Mutating a nanobody against a bacterial acyl carrier protein

One serine distinguishes the site on this target, a bacterial acyl carrier protein: in this family it normally holds the phosphopantetheine arm that carries acyl chains. Beside it lie hydrophobic helical surfaces and loops, with glutamates along one edge. The binder is a nanobody of 121 residues. All structures here are computed, and every effect on binding is judged from those models, not measured.

Target sequence: MEDRDISTGERVVTVVQRLVEERAITRPFSQDDTLTEVGLTSLDAVKLVLLVEDEFNIEIPLSELTVANFRSIATISRLVNRLLTQA

Starting nanobody: QVQLQESGGGLVQAGGSLRLSCAASRSIFNVLAMNWYRQPPGMQRELVATIKASGRTNYADSVKGRFTISRDRARNTVYLQMNSLKPEDTGVYYCNALAAGSGFMDTEDYWGQGTQVTVSS

Predicted complex (target, then binder):
Amino acid sequence: MEDRDISTGERVVTVVQRLVEERAITRPFSQDDTLTEVGLTSLDAVKLVLLVEDEFNIEIPLSELTVANFRSIATISRLVNRLLTQA
Amino acid sequence: QVQLQESGGGLVQAGGSLRLSCAASRSIFNVLAMNWYRQPPGMQRELVATIKASGRTNYADSVKGRFTISRDRARNTVYLQMNSLKPEDTGVYYCNALAAGSGFMDTEDYWGQGTQVTVSS
Repeated sequence: MEDRDISTGERVVTVVQRLVEERAITRPFSQDDTLTEVGLTSLDAVKLVLLVEDEFNIEIPLSELTVANFRSIATISRLVNRLLTQA
Repeated sequence: QVQLQESGGGLVQAGGSLRLSCAASRSIFNVLAMNWYRQPPGMQRELVATIKASGRTNYADSVKGRFTISRDRARNTVYLQMNSLKPEDTGVYYCNALAAGSGFMDTEDYWGQGTQVTVSS
């Protein structure tokens, strides 16, 4: 089943929504919004990495744990799609 | 902000074992990963082993089956158990923490001072 492109963003939204709900953040956001502007903290970043790896059953290389790759839902989705393609 | 101190290095004969320890000044479950690197004489530093916050581990091919990374959260300590040591394992071993920085996904590397491992033939 090929759901890498279409559903990846929605699965990342679900992960981010979990963190947002834990922080009681009520501000609406889009897939292109910068996650730091949404209100997520450095501790949320650690948790987000863990949740993304679990959601997609992937190993994110240390070199990919960057501001650029985790800036938004859209950039996380592109990273995930790239890693799934390389597997 | 994270201070790391390695211990457990030394001189050992080929086939022997050593256990390295890395004590951290802060809780090690607040970092993205804890790593062991090594720098052989006259060569570039290379990644040896990783333990991620999730507990997932990874190893360089040259050490798989011989080295084991582990952690003790209560002691804020990461270990590298090194078995079946070879002369080519000789080098300075560095503990590294890949930590979350002050902002979201700002990452910072913290390094220990290193501990010498010498494996004689």

Numbering runs sequentially along each chain, not by an antibody scheme. Each design makes one mutation in the best design so far and is compared with it.

Q: What does N30V, in the binder's CDR1, do to the starting design?

A: It is predicted to be damaging. Asn30 only grazes the target's Leu43 and Val46, and with valine the complex cannot be modelled with confidence. Such light contacts do not explain the loss, though a branched, nonpolar side chain may suit the loop poorly.

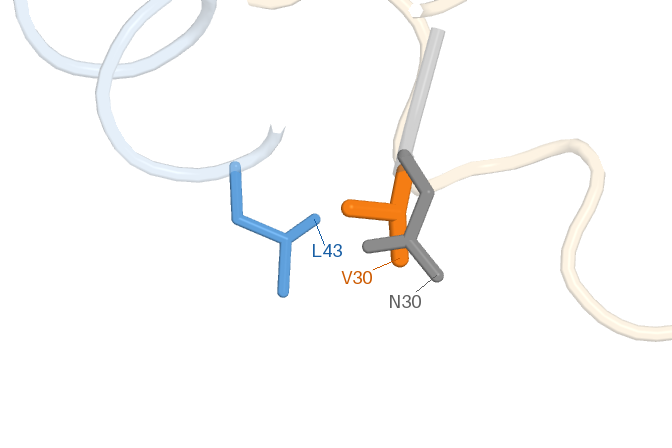
N30V laid onto the earlier pose near the target's Leu43, with the old side chain gray, the new one orange and target residues blue. These views use one predicted model apiece and draw its polar contacts as dashes; the text goes by what most predictions agree on, which may be fewer bonds.

Q: How does F104H in CDR3 fare?

A: Predicted affinity falls. Phe104 nestles among the target's Leu35, Thr36, Leu40, Thr41, Ala45 and Phe70, while the histidine variant has no dependable pose. A smaller, more polar ring is probably a poor match for this largely hydrophobic pocket.

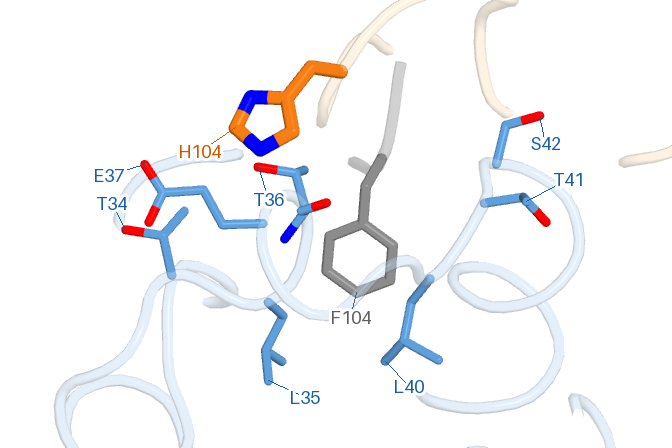
F104H laid onto the earlier pose, with target residues including Leu35, Thr36, Leu40 and Thr41.

Q: What about M105W, at the next position?

A: This is expected to hurt. Met105 lies against the target's Ala45, Val49, Leu65, Val67 and Phe70. With tryptophan, the binder's placement becomes uncertain. A flexible methionine can plausibly follow contours that a broad, rigid ring cannot.

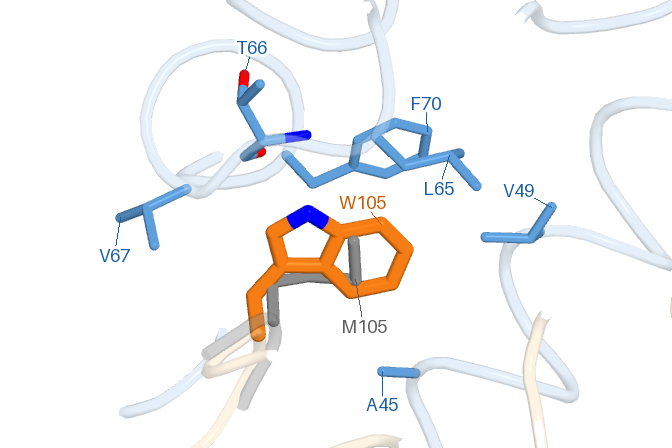
M105W with the target's Ala45, Val49, Leu65, Thr66, Val67 and Phe70.

Q: What follows from S54Y in CDR2?

A: The mutation is computed to be unfavorable. Ser54 sits at the fringe of the target's Leu50 and Glu53, and the tyrosine variant yields no reliable complex. There may be too little room for a ring.

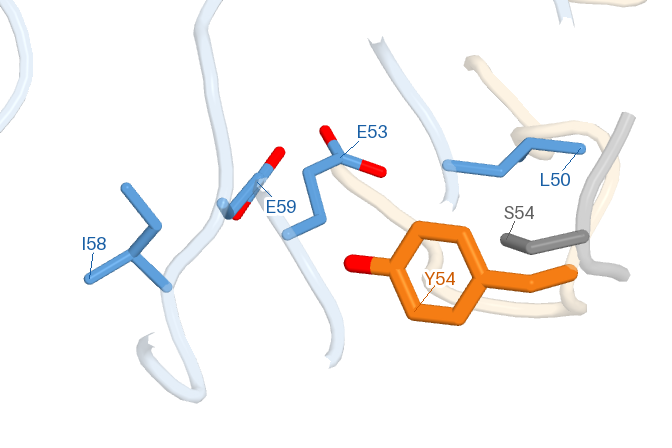
S54Y with the target's Leu50, Glu53, Ile58 and Glu59.

Q: How does K52N, also in CDR2, compare?

A: It is predicted to diminish binding. Lys52 forms salt bridges with the target's Glu53 and Glu59 and a hydrogen bond to the backbone of Ile60. The asparagine variant cannot be placed confidently. Being short and neutral, it presumably lacks both the reach and the charge this acidic edge calls for.

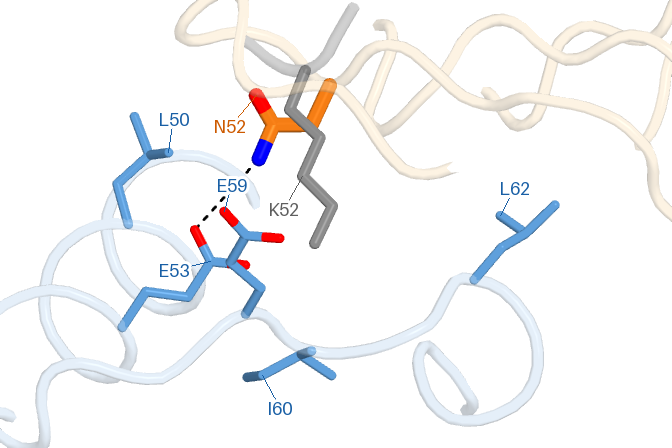
K52N with target residues including Glu53, Glu59 and Ile60.

Q: What is the effect of the CDR2 mutation T50L?

A: Predicted affinity drops. The binder's Thr50 rests on the target's Leu62, and leucine in its place leaves the pose in doubt. Added hydrophobicity might seem apt beside a leucine, but the extra bulk may crowd it.

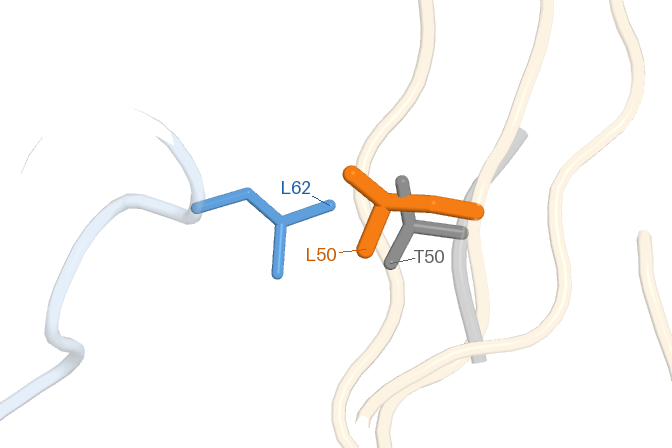
T50L beside the target's Leu62.

Q: And L98P, in CDR3?

A: Proline is predicted to be damaging here. Leu98 also leans on the target's Leu62, and no trustworthy pose emerges for the variant. Proline shortens the side chain and removes a backbone hydrogen bond donor, which could upset both the packing and the base of the loop.

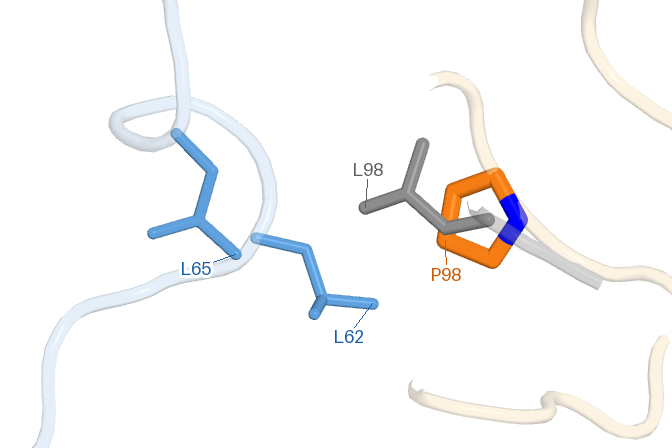
L98P laid onto the earlier pose, with the target's Leu62 and Leu65.

Q: Back in CDR1, what does N30K do?

A: It is predicted to be tolerated, with no clear gain, so the starting design stays. Lysine skims the target's Leu43 and Val46 just as asparagine does. Taken with the valine result, this suggests an exposed position that accepts polar side chains.

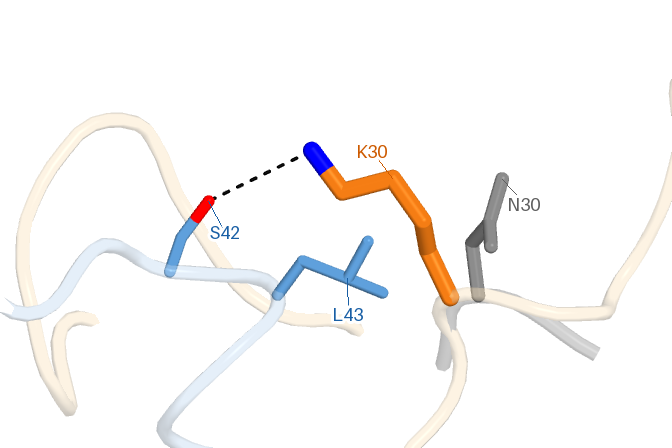
N30K near the target's Ser42 and Leu43.

Q: What happens with K52R in CDR2?

A: Predicted affinity rises sharply, and this becomes the best design so far. Arg52 keeps the salt bridges to the target's Glu53 and Glu59 and the hydrogen bond to the Ile60 backbone, and adds packing against Glu59 and Leu62. Elsewhere, the binder's Ala33 settles on the target's Leu62 and its Arg56 on Glu59, while its Met105 loses packing with Val67.

Arginine's flat guanidinium group spreads positive charge over several hydrogen bond donors and offers a face to pack against. That probably lets it serve the acidic edge and the neighboring leucine together. The following designs carry Arg52.

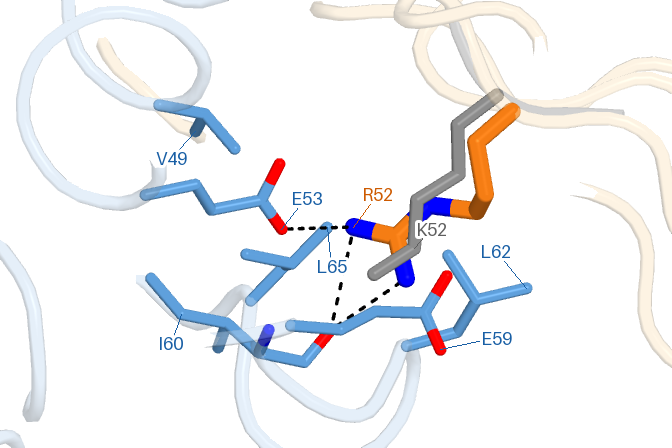
K52R with target residues including Glu53, Glu59, Ile60 and Leu62.

Q: With Arg52 in the binder, how does S54Y fare?

A: It is expected to hurt badly. Ser54 now just brushes the target's Leu50, and tyrosine again leaves no credible pose. The same direction in both backgrounds supports the idea that this spot is cramped.

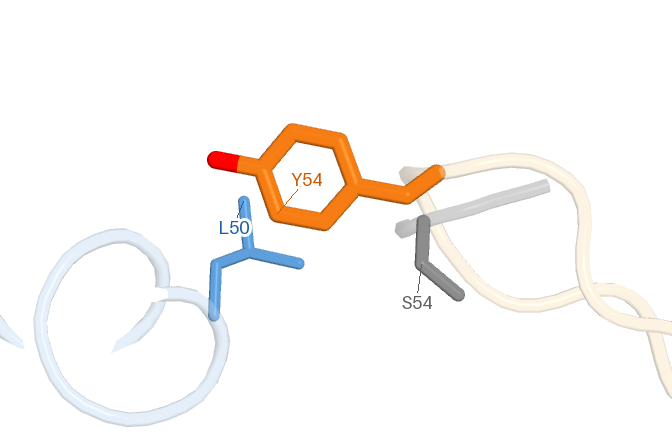
S54Y laid onto the earlier pose near the target's Leu50.

Q: What does M105F do in CDR3?

A: It is computed to be unfavorable. In the best design so far, Met105 contacts the target's Ala45, Val49, Leu65, Thr66 and Phe70. Phenylalanine keeps these and adds Val67, so lost contacts are not the explanation. As with tryptophan, a rigid ring may fit less comfortably than a pliable chain.

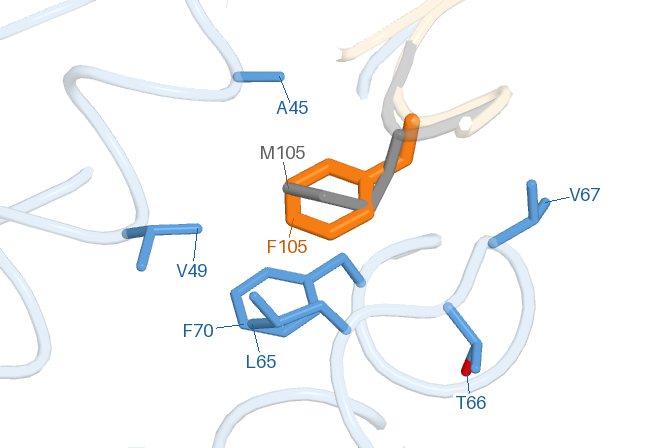
M105F with the target's Ala45, Val49, Leu65, Thr66, Val67 and Phe70.

Q: How does the neighboring mutation D106Y turn out?

A: Predicted affinity falls. Asp106 hardly meets the target's Val67, whereas tyrosine packs against it, and the binder's Met105 regains its own contact there. These additions do not account for the decline; the aspartate may matter to the loop's shape or solvation.

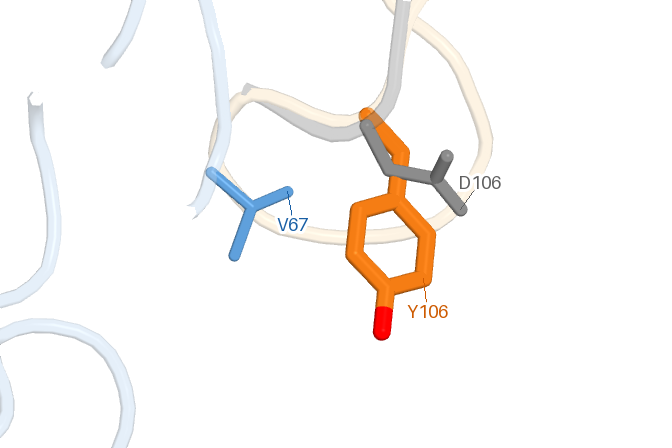
D106Y beside the target's Val67.

Q: What comes of T107Y, further along CDR3?

A: It is predicted to diminish binding greatly. Tyrosine packs against the target's Leu65, which Thr107 only grazes. The binder's Arg56 gains a hydrogen bond to the target's Asn57, and its Met105 reaches Val67. However, the binder's Ala33 leaves the target's Leu62, and its Phe104 loses Leu35 and Leu48. The ring seems to win local contact by shifting the binder off more valuable ones.

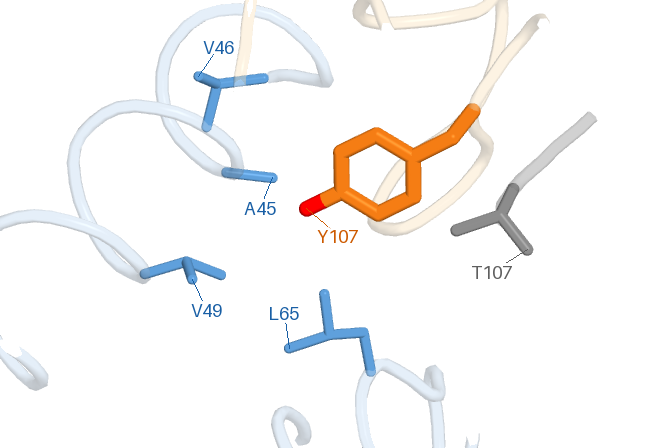
T107Y with the target's Ala45, Val46, Val49 and Leu65.

Q: In CDR1, what is the effect of L32G?

A: Glycine is predicted to be very damaging. Leu32 covers the target's Val46, Val49 and Leu65, and without its side chain the complex has no reliable model. The mutation probably leaves this hydrophobic patch uncovered and may loosen the loop.

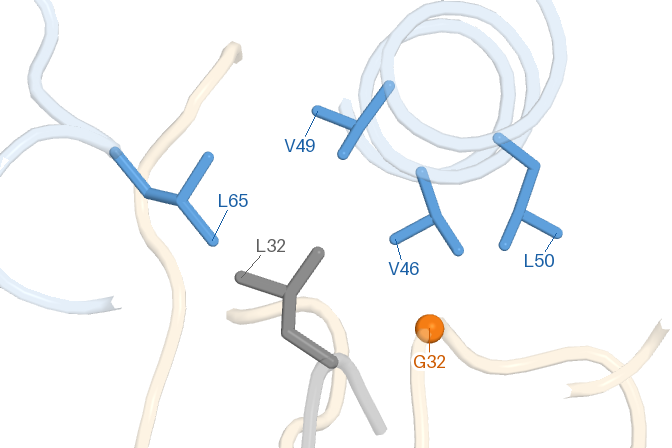
L32G with the target's Val46, Val49, Leu50 and Leu65.

Q: And L32T, at the same position?

A: Predicted affinity falls steeply. The pose is again uncertain, so nothing can be said to replace leucine's contacts with the target's Val46, Val49 and Leu65. Threonine is shorter and partly polar, and both variants point to a need for a full-sized hydrophobic side chain.

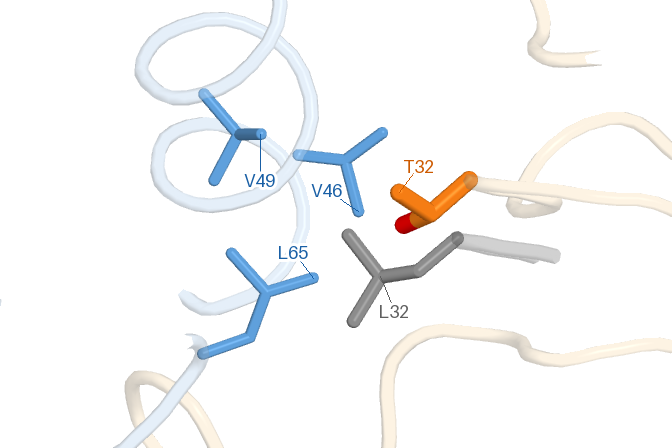
L32T with the target's Val46, Val49 and Leu65.

Q: How does N58Y in CDR2 compare?

A: It is computed to be strongly unfavorable. Asn58 scarcely reaches the target's Glu59, while tyrosine both hydrogen bonds to it and packs on it, and the binder's Met105 picks up the target's Val67. Yet the binder's Ala33 loses the target's Leu62, and its Phe104 loses Leu35 and Leu40. As with T107Y, a gain at the rim appears to disturb the center.

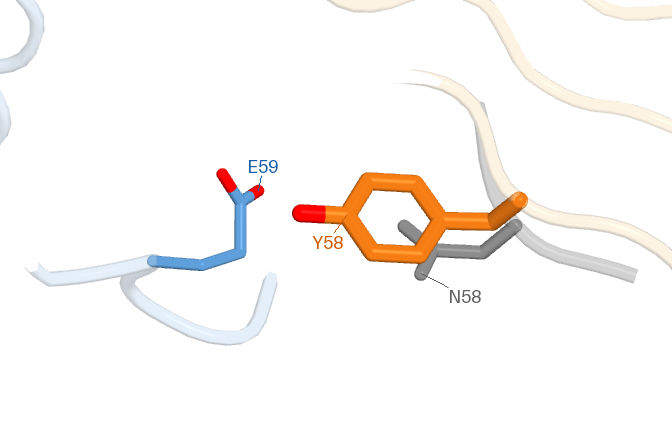
N58Y beside the target's Glu59.

Q: What does R52P do in CDR2?

A: It is expected to hurt severely, and the variant cannot be positioned with confidence. Proline can supply neither Arg52's salt bridges to the target's Glu53 and Glu59 nor its hydrogen bond to Ile60, and is unlikely to match its packing on Leu62. Together with asparagine, lysine and arginine, this suggests the position needs length and positive charge.

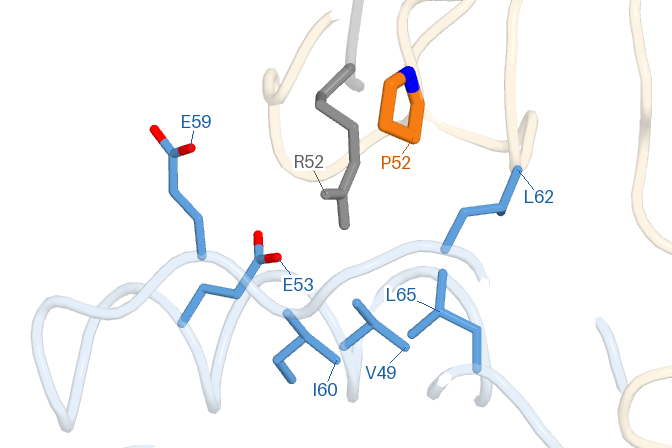
R52P with target residues including Glu53, Glu59, Ile60 and Leu62.

Q: What about S102H in CDR3?

A: Predicted affinity is essentially unchanged, and the mutation is not kept. Serine and histidine alike make only glancing contact with the target's Ser42, the distinctive serine of the site. The side chain probably faces mostly toward solvent.

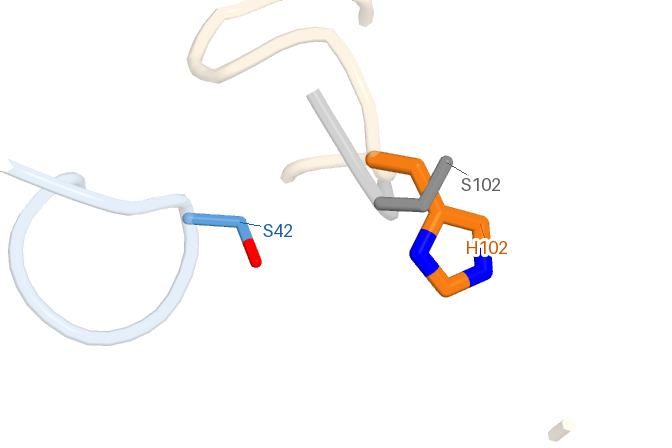
S102H near the target's Ser42.

Q: What follows from D109Y in CDR3?

A: It is predicted to be advantageous and is kept. Asp109 has no consistent contact with the target, and tyrosine only brushes its Leu62. The larger changes lie elsewhere: the binder's Ala100 packs on the target's Ser42, its Thr107 hydrogen bonds to the Leu65 backbone, and its Met105 gives up Thr66. The benefit may be indirect, through a better-seated CDR3 or the removal of a negative charge near an acidic target.

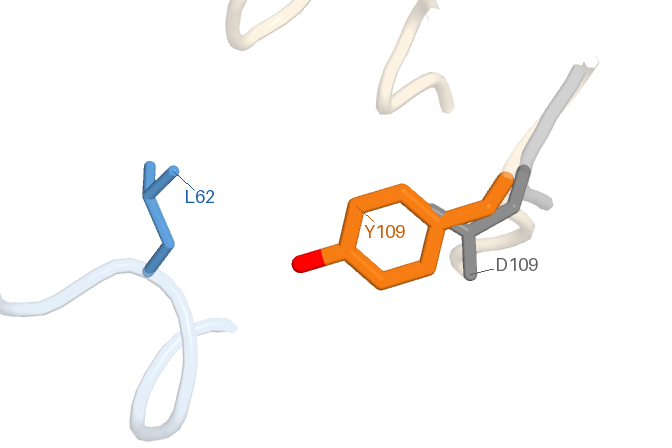
D109Y near the target's Leu62.

The best design overall combines K52R and D109Y. It is predicted to bind far better than the starting nanobody, although its modelled interface is only moderately confident.

Final sequence: QVQLQESGGGLVQAGGSLRLSCAASRSIFNVLAMNWYRQPPGMQRELVATIRASGRTNYADSVKGRFTISRDRARNTVYLQMNSLKPEDTGVYYCNALAAGSGFMDTEYYWGQGTQVTVSS

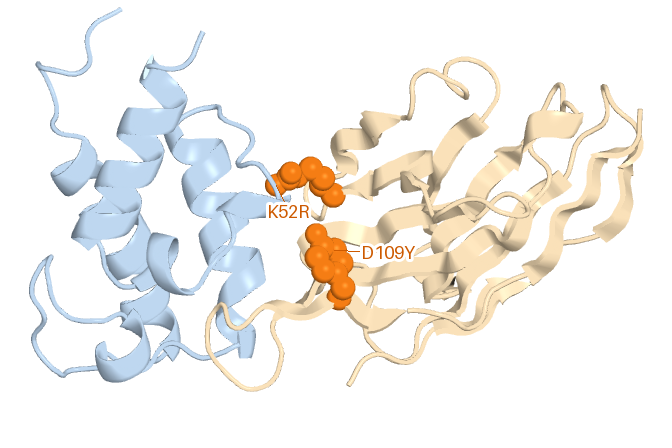
The final complex, with the target pale blue, the binder pale orange and the side chains that differ from the start as orange spheres.

For this target, the predictions favor a long, positively charged side chain at binder position 52, with arginine the best of those tried. It bridges the target's Glu53 and Glu59, bonds to the Ile60 backbone and packs on Leu62. That leucine is also met by the binder's Ala33 and Leu98, while the binder's Arg56 rests on the target's Glu59 and its Ala53 on Leu50.

The rest of the modelled interface is mainly hydrophobic, and shape appears to matter. The predictions favor leucine at binder position 32, over the target's Val46, Val49 and Leu65. They favor phenylalanine at 104, among the target's Leu35, Leu40, Leu48 and Phe70, and flexible methionine at 105, against its Ala45, Val49, Leu65 and Phe70. CDR3 is further held by hydrogen bonds from the Gly101 backbone to the target's Ser42, from the Met105 backbone to that of Val67, and from Thr107 to the Leu65 backbone. Tyrosine at 109 is expected to help despite little direct contact.

The predictions argue against shrinking binder position 32, putting histidine at 104 or rings at 105, and using short, neutral residues at 52. They also disfavor proline at 98, leucine at 50 and valine at 30, although lysine at 30 and histidine at 102 are tolerated. Tyrosine at 54, 58, 106 or 107 is computed to be unfavorable, even where it adds contacts, so a new contact at the rim is best judged by what happens to the whole interface.